Side-chain replacements in a minibinder against a bacterial DUF2344 protein

The starting design is a 92-residue minibinder that lays its first two helices, and the loop between them, against a bacterial DUF2344 domain-containing protein. All structures and binding effects here are computed, not measured, and may be mistaken.

Target sequence: MGQVKYTYRFDFAKGGPSIYISHLDLLRLLGRAARRAELPVVLTEGFHPRMKIKLFRAVKLGVEADCETGEIVLKERRNENDIRKSWQKELPAGIVIQRLTFIP

Starting design: RSELEEALEAQDRHVEDIARDQDRFNPRPAIGFLEASARFVRGKLREVARRGGRDDDPETREFRRRAREVLRRWARALRLLRRRDRELRRRQ

The predicted pose of the binder on its target:
């Protein structure tokens, strides 16, 4: 029942070839990249669990975006720079994690 | 493995995921992403060719080989997506 959770806020940009990624595809690719980076992302409860990754606003298809914000929730505490670097390695060109900060 | 090869492999995985997603009702965003990704990779191939002069090092040769393989696979995925797009346009 009581799973320990560690929430991180991240800032990101979408550009280059990734301007052609829709909001739903962006959420999917962020999750797939996190899995490939072996980040222990918490899953939502319920019938169809999802990775606990959210974006604070919709990022529109076909448009560059910078200074966007999201949250990712992990099952264990990890160094912020380690999360950012490992996640970045698995992201496509044009998706850049600019900053990642633990939220106590 | 080089940073160029790692970036190429990451790009390829995302291209393949987007091309395979079965819940897509409009293939045009996927077509756009694959086309832009291909242009990006071809640009890198041109940059590598300019820097390589007459003698290529092994990392440059491997990157070129991998990039050409990836571009061939993306070209096949693009043909399928473009066919789907044409079919959807006929219905409109």
């Amino acid at each position: 029942m009581g799973q320990v959770k560690y929430t991180y806020r991240f800032d990101f940009a979408k550009g280059g070839p990734s301007i052609y990624i829709s909001h739903l595809d962006l959420l999917r690719l962020l999750g797939r990249a996190a899995r490939r980076a072996e980040l222990p992302v918490v899953l939502t409860e319920g019938f169809h669990p999802r990775m606990k990754i959210k974006l604070f606003r919709a990022v529109k298809l076909g448009v560059e975006a910078d200074c966007e914000t999201g949250e990712i929730v992990l099952k264990e505490r990890r160094n912020e720079n380690d999360i950012r670097k490992s996640w970045q390695k698995e992201l496509p060109a044009g998706i850049v994690i600019q900053r990642l900060t633990f939220i106590p | 493995r080089s940073e160029l090869e790692e970036a190429l492999e990451a790009q390829d995985r995302h291209v393949e995921d987007i091309a395979r997603d079965q819940d897509r009702f409009n293939p045009r965003p996927a077509i756009g992403f694959l086309e832009a990704s291909a242009r990006f990779v071809r640009g890198k191939l041109r940059e590598v060719a300019r820097r390589g002069g007459r003698d290529d090092d092994p990392e440059t040769r491997e990157f070129r080989r991998r990039a050409r393989e990836v571009l061939r696979r993306w070209a096949r995925a693009l043909r399928l997506l473009r066919r789907r797009d044409r079919e959807l346009r006929r219905r409109q």

Binder helix 1 meets the target's charged R32, R36 and E90 and its nonpolar I21, L29 and P92. Helix 2 covers target P17, S18, Y20, I21, L61 and A93. Each design is compared with the template, the best design up to that point.

The replacement F33Y, in helix 2, is predicted to be strongly deleterious. Binder F33 lies against target P17, S18 and I21, whereas the tyrosine variant cannot be placed reliably. This largely nonpolar site probably has no room or partner for a hydroxyl.

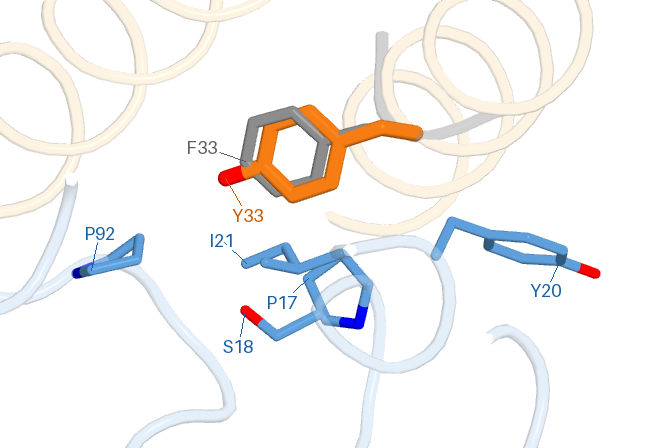
F33Y near target P17, S18, Y20, I21 and P92, with the old side chain gray, the new one orange and target residues blue. Throughout, dashed lines are the polar contacts of just the one model drawn; a bond that most other predictions lack is treated as absent in the text.

With Q11H, H14E, D17Y and F40N, predicted binding is much weaker, and the binding mode becomes uncertain. In the template, binder Q11 and H14 hydrogen-bond to the target backbone, D17 forms salt bridges with target R32 and R36, and F40 rests on target A93. Losing the aspartate's charge is one plausible cost, but the effects cannot be separated.

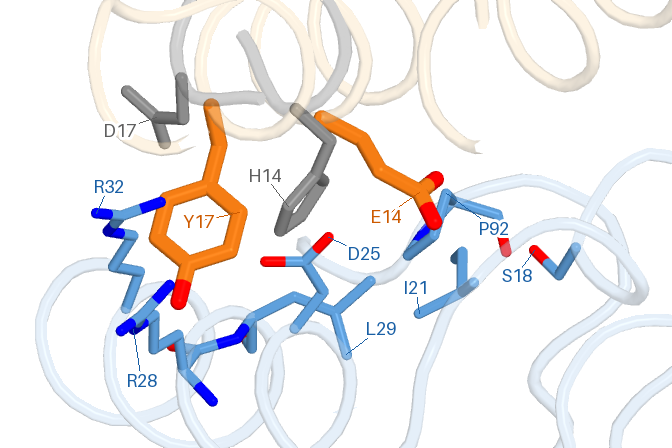
H14E and D17Y overlaid on the template's pose, near target D25, L29, R32 and P92.

A design carrying D23A, F33P, A36V and R39Q ranks far lower and has no dependable placement. Binder D23 and R39 have little contact to lose. Proline removes the F33 ring and may distort helix 2, while valine may crowd the spot where A36 meets target P17 and Y20.

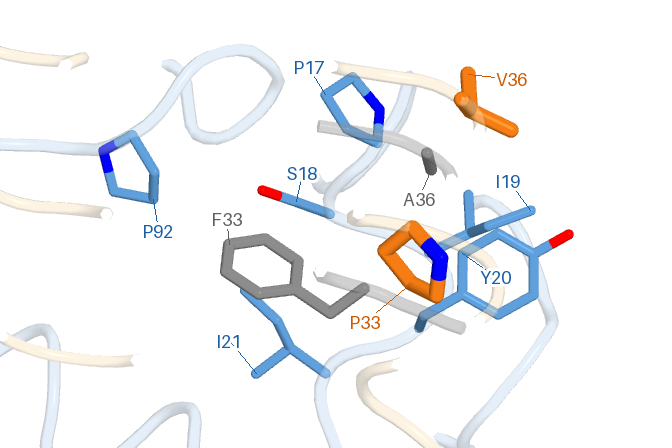
F33P and A36V overlaid on the template's pose, near target P17, S18, Y20 and I21.

E5D, in helix 1, is predicted to be neutral. Neither acid keeps a lasting contact with the target, so the shorter side chain probably goes unnoticed. The template stays.

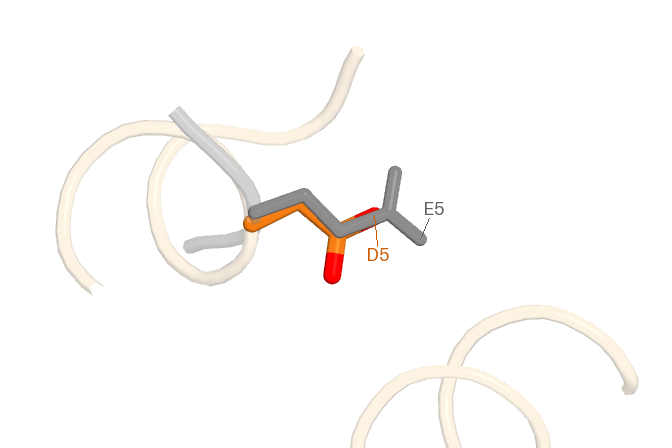
E5D, with no target residue near enough to draw.

D23N ranks about level with the template and is not kept. This loop position is out of steady reach of the target with either residue, so its charge seems to matter little.

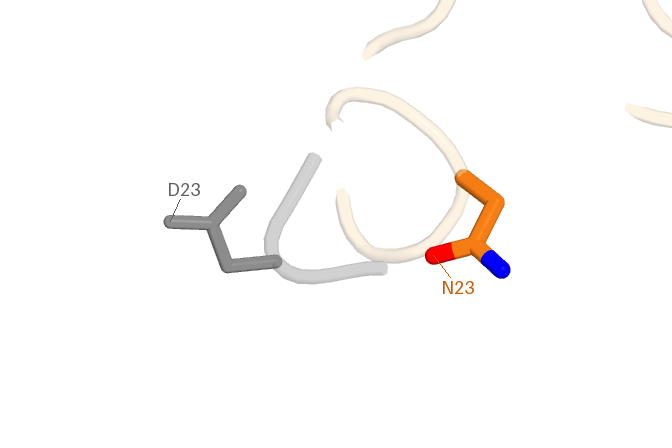
D23N, with the old binder overlaid on the new pose and no target residue nearby.

Together, D17E, D21L, P29D and A36S come out far behind in the prediction. The design lengthens one binder acid paired with target R32, removes another, and puts polar groups where the binder touches target L61, P17 and Y20. Any of these could contribute, and the resulting placement is too uncertain to say which.

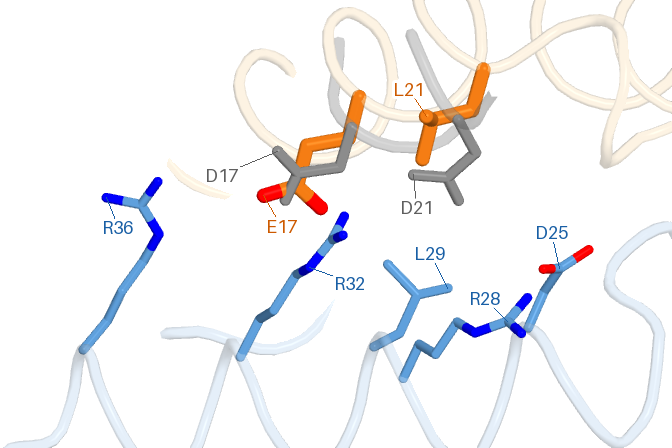
D17E and D21L near target D25, R28, L29, R32 and R36.

F40W, in helix 2, is predicted to bind more tightly. Phenylalanine reaches only target A93, while tryptophan also contacts target P17. The larger ring apparently spans the gap between these nonpolar residues. This design becomes the template.

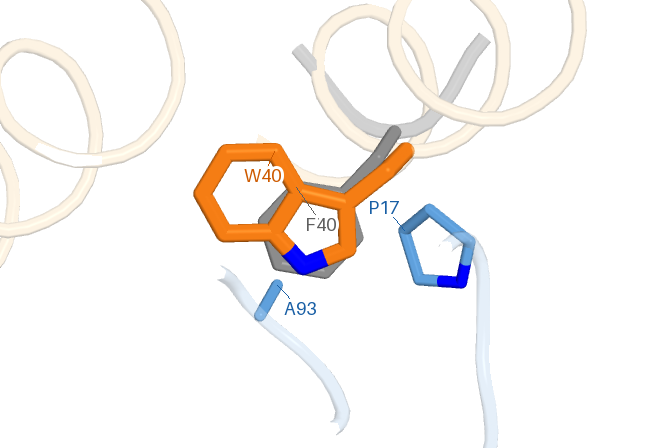
F40W with target P17 and A93.

The pair E6D and A36V ranks far lower, leaving the binder's position unresolved. Binder E6 only grazes target K89, whereas A36 sits against target P17 and Y20. Crowding by the branched valine is the likelier cause, though it is not tested alone.

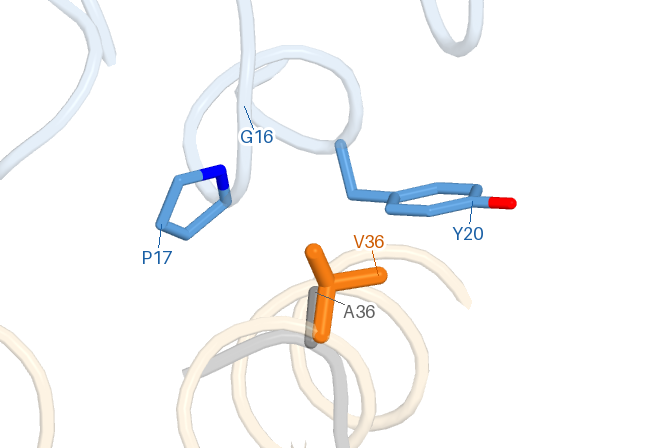
A36V near target G16, P17 and Y20.

E6D, A7Q, Q11S and H14Y, all in helix 1, come out ahead in the prediction. Binder D6 settles against target K89, Q7 brushes target L91, P92 and A93, and S11 keeps the contact with P92 and the hydrogen bond to the A93 backbone. Binder Y14 gives up histidine's contact with target P92 and its hydrogen bond to the E90 backbone, and lies on target I21 and L29, a nonpolar surface suited to a larger ring.

Elsewhere, binder A10 gains contact with target E90 and L91, and binder F25 with target D25. Target R32 loses its packing against binder D17 and its salt bridge to binder D21. No single replacement can take the credit, and all four enter the template. That D6 is tolerated here also adds to the suspicion of A36V.

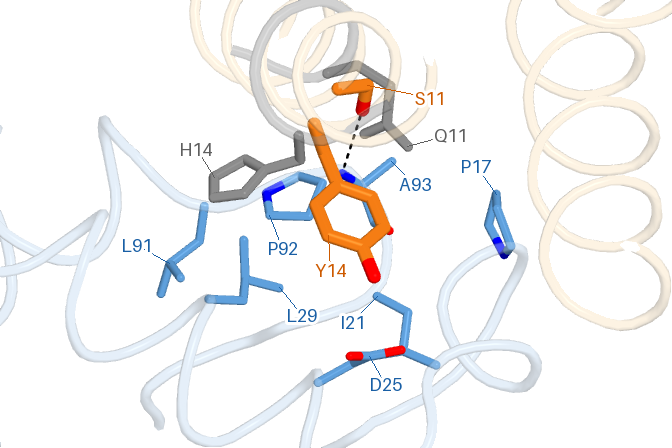
H14Y and Q11S near target I21, L29, P92 and A93.

With D6E and Q7S, predicted binding is about unchanged. Either acid lies against target K89, and serine skims target L91, P92 and A93 as glutamine does. Side-chain length seems unimportant at this edge, and the template keeps D6 and Q7.

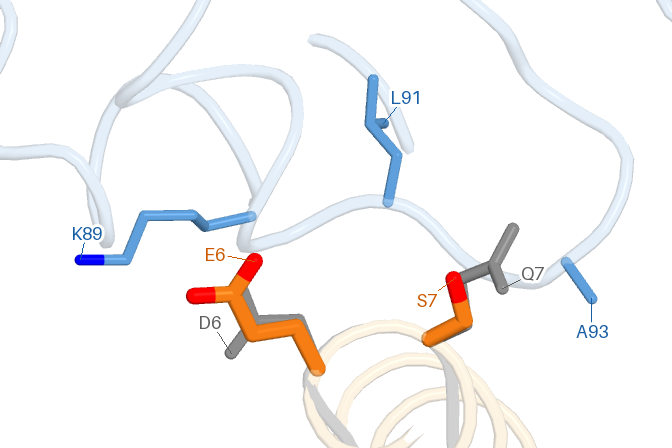
Q7S and D6E near target K89, L91 and A93.

P29R is predicted to bind much more weakly. Binder P29, early in helix 2, contacts target L61, and the arginine variant finds no trustworthy placement. A compact nonpolar ring probably suits both that leucine and the start of the helix better than a charged side chain does, in keeping with the earlier design containing P29D.

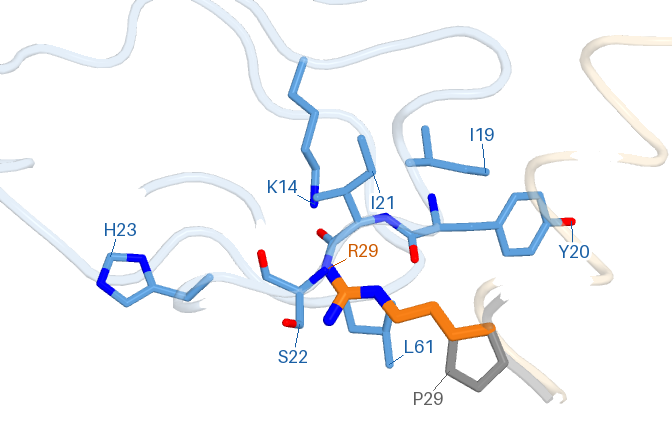
P29R overlaid on the template's pose, near target Y20, I21, H23 and L61.

Combining A10V and R13M is predicted to be strongly deleterious, with no well-defined complex. Binder A10 fits against target E90 and L91, where valine may be too bulky. Binder R13 forms a salt bridge with target E90, which methionine cannot do, although the replacement also removes a like charge beside target R36. Either change could be responsible.

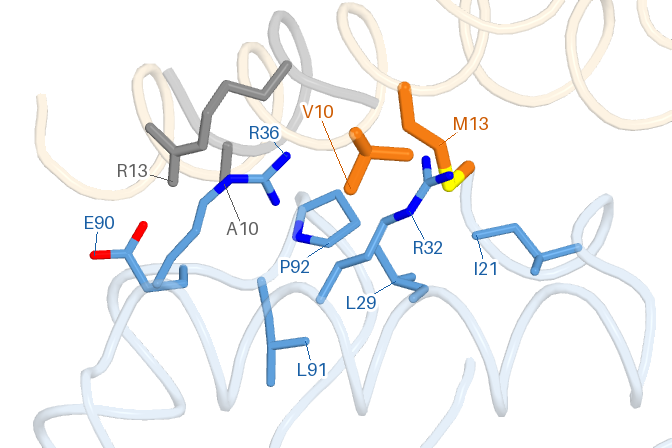
A10V and R13M overlaid on the template's pose, near target R36, E90, L91 and P92.

F25Y with G32A ranks higher. In the loop, binder Y25 lies against target D25 much as phenylalanine does. In helix 2, alanine turns glycine's glancing contact with target Y20 into packing, and it generally stabilizes helices better too. The visible gain is at binder position 32, but neither replacement is isolated, and both join the template.

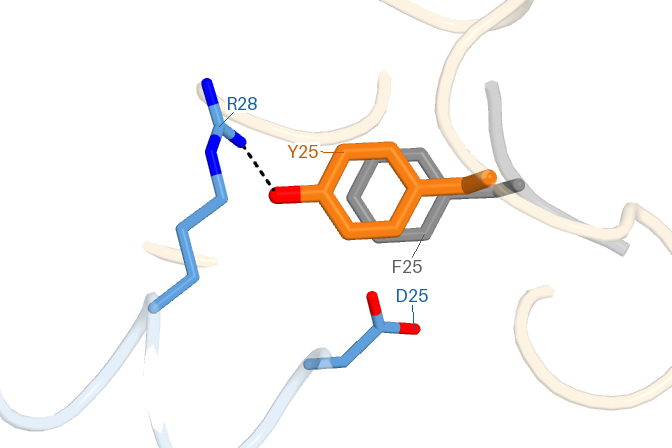
F25Y near target D25 and R28.

For A10Q, S11N, Y25H and S37T, predicted binding is much weaker. Binder Q10 adds hydrogen bonds to target R36 and E90 and a contact with P92, and binder Y14 gains a hydrogen bond to target D25. N11 and T37 keep their predecessors' contacts. However, binder H25 loses hold of target D25, D6 leaves target K89, and R13 loses its salt bridge to target E90, although binder R24 also escapes the like charge of target R28. The new hydrogen bonds evidently do not make up for the losses.

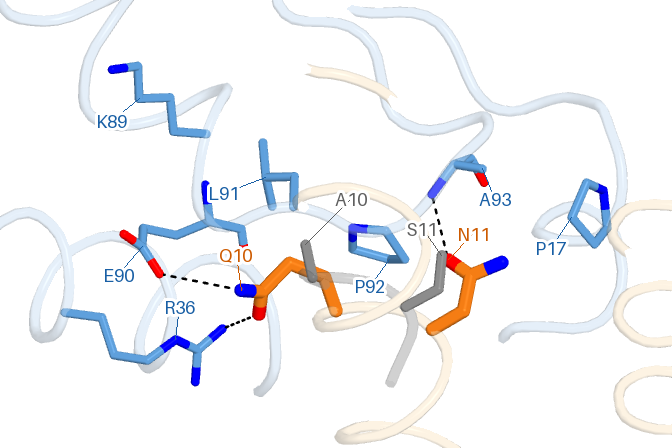
A10Q and S11N near target R36, E90, P92 and A93.

Y25H alone ranks lower. Tyrosine rests against target D25, while histidine makes no persistent contact, suggesting that a six-membered ring covers this spot better. The drop is smaller than in the previous design, so the other replacements there probably add a cost of their own.

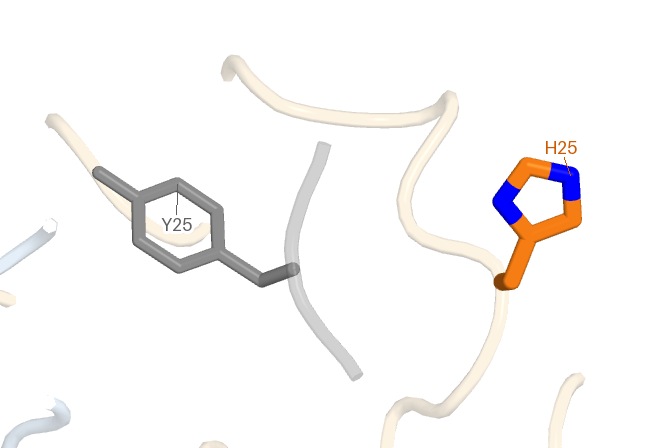
Y25H, with the old binder overlaid on the new pose and no target residue nearby.

A10P comes out behind in the prediction. Proline still touches target E90 and L91, but binder D6 loses contact with target K89. Proline cannot donate the helical hydrogen bond to the residue four places earlier, so it may bend this part of helix 1 away.

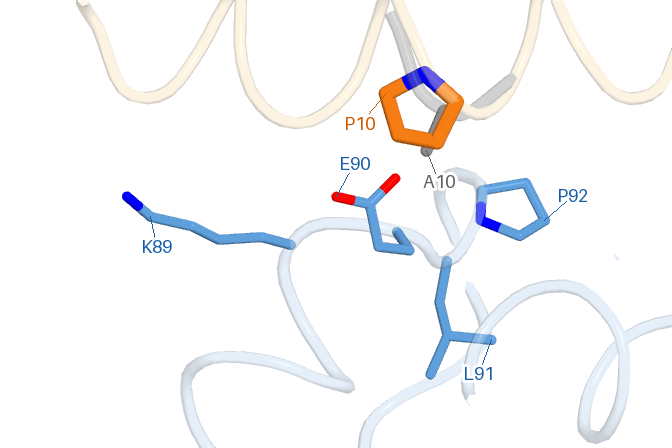
A10P near target K89, E90, L91 and P92.

The best design overall carries E6D, A7Q, Q11S, H14Y, F25Y, G32A and F40W. It ranks far higher than the starting design, and its interface is predicted with confidence.

Final design: RSELEDQLEASDRYVEDIARDQDRYNPRPAIAFLEASARWVRGKLREVARRGGRDDDPETREFRRRAREVLRRWARALRLLRRRDRELRRRQ

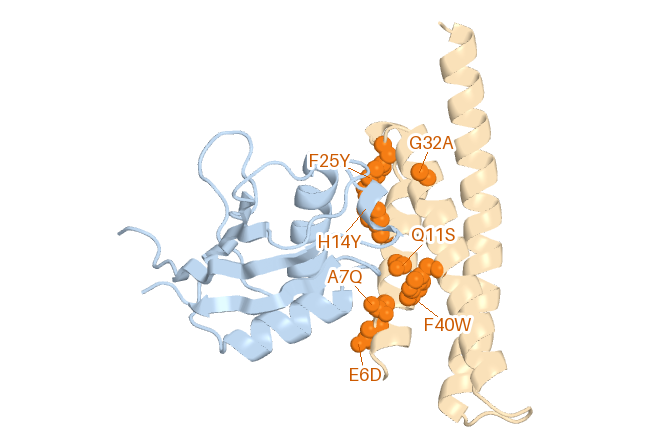
The whole final complex, with the target pale blue, the binder pale orange and side chains that differ from the start as orange spheres.

On helix 2, the predictions favor large rings interspersed with compact residues. Binder F33 covers target P17, S18 and I21, and W40 spans target P17 and A93. Binder A32 and A36 fit against target Y20, and P29 against target L61.

On helix 1, they favor a design with binder Y14 on target I21 and L29, a small A10 against target E90 and L91, and S11 hydrogen-bonded to the target A93 backbone. Binder R13 supplies a positive charge for target E90, and D17 a negative one for target R32 and R36. In the loop, binder D21 pairs with target R28, and position 25 does well with tyrosine or phenylalanine against target D25. Binder positions 5, 6, 7 and 23 appear to tolerate similar polar residues.

The clearest things to avoid, according to the predictions, are tyrosine at binder position 33, arginine at 29, histidine at 25 and proline at 10. Larger side chains at 10 and 36, and loss of charge at 13 or 17, also look unfavorable, though that evidence comes from combined replacements.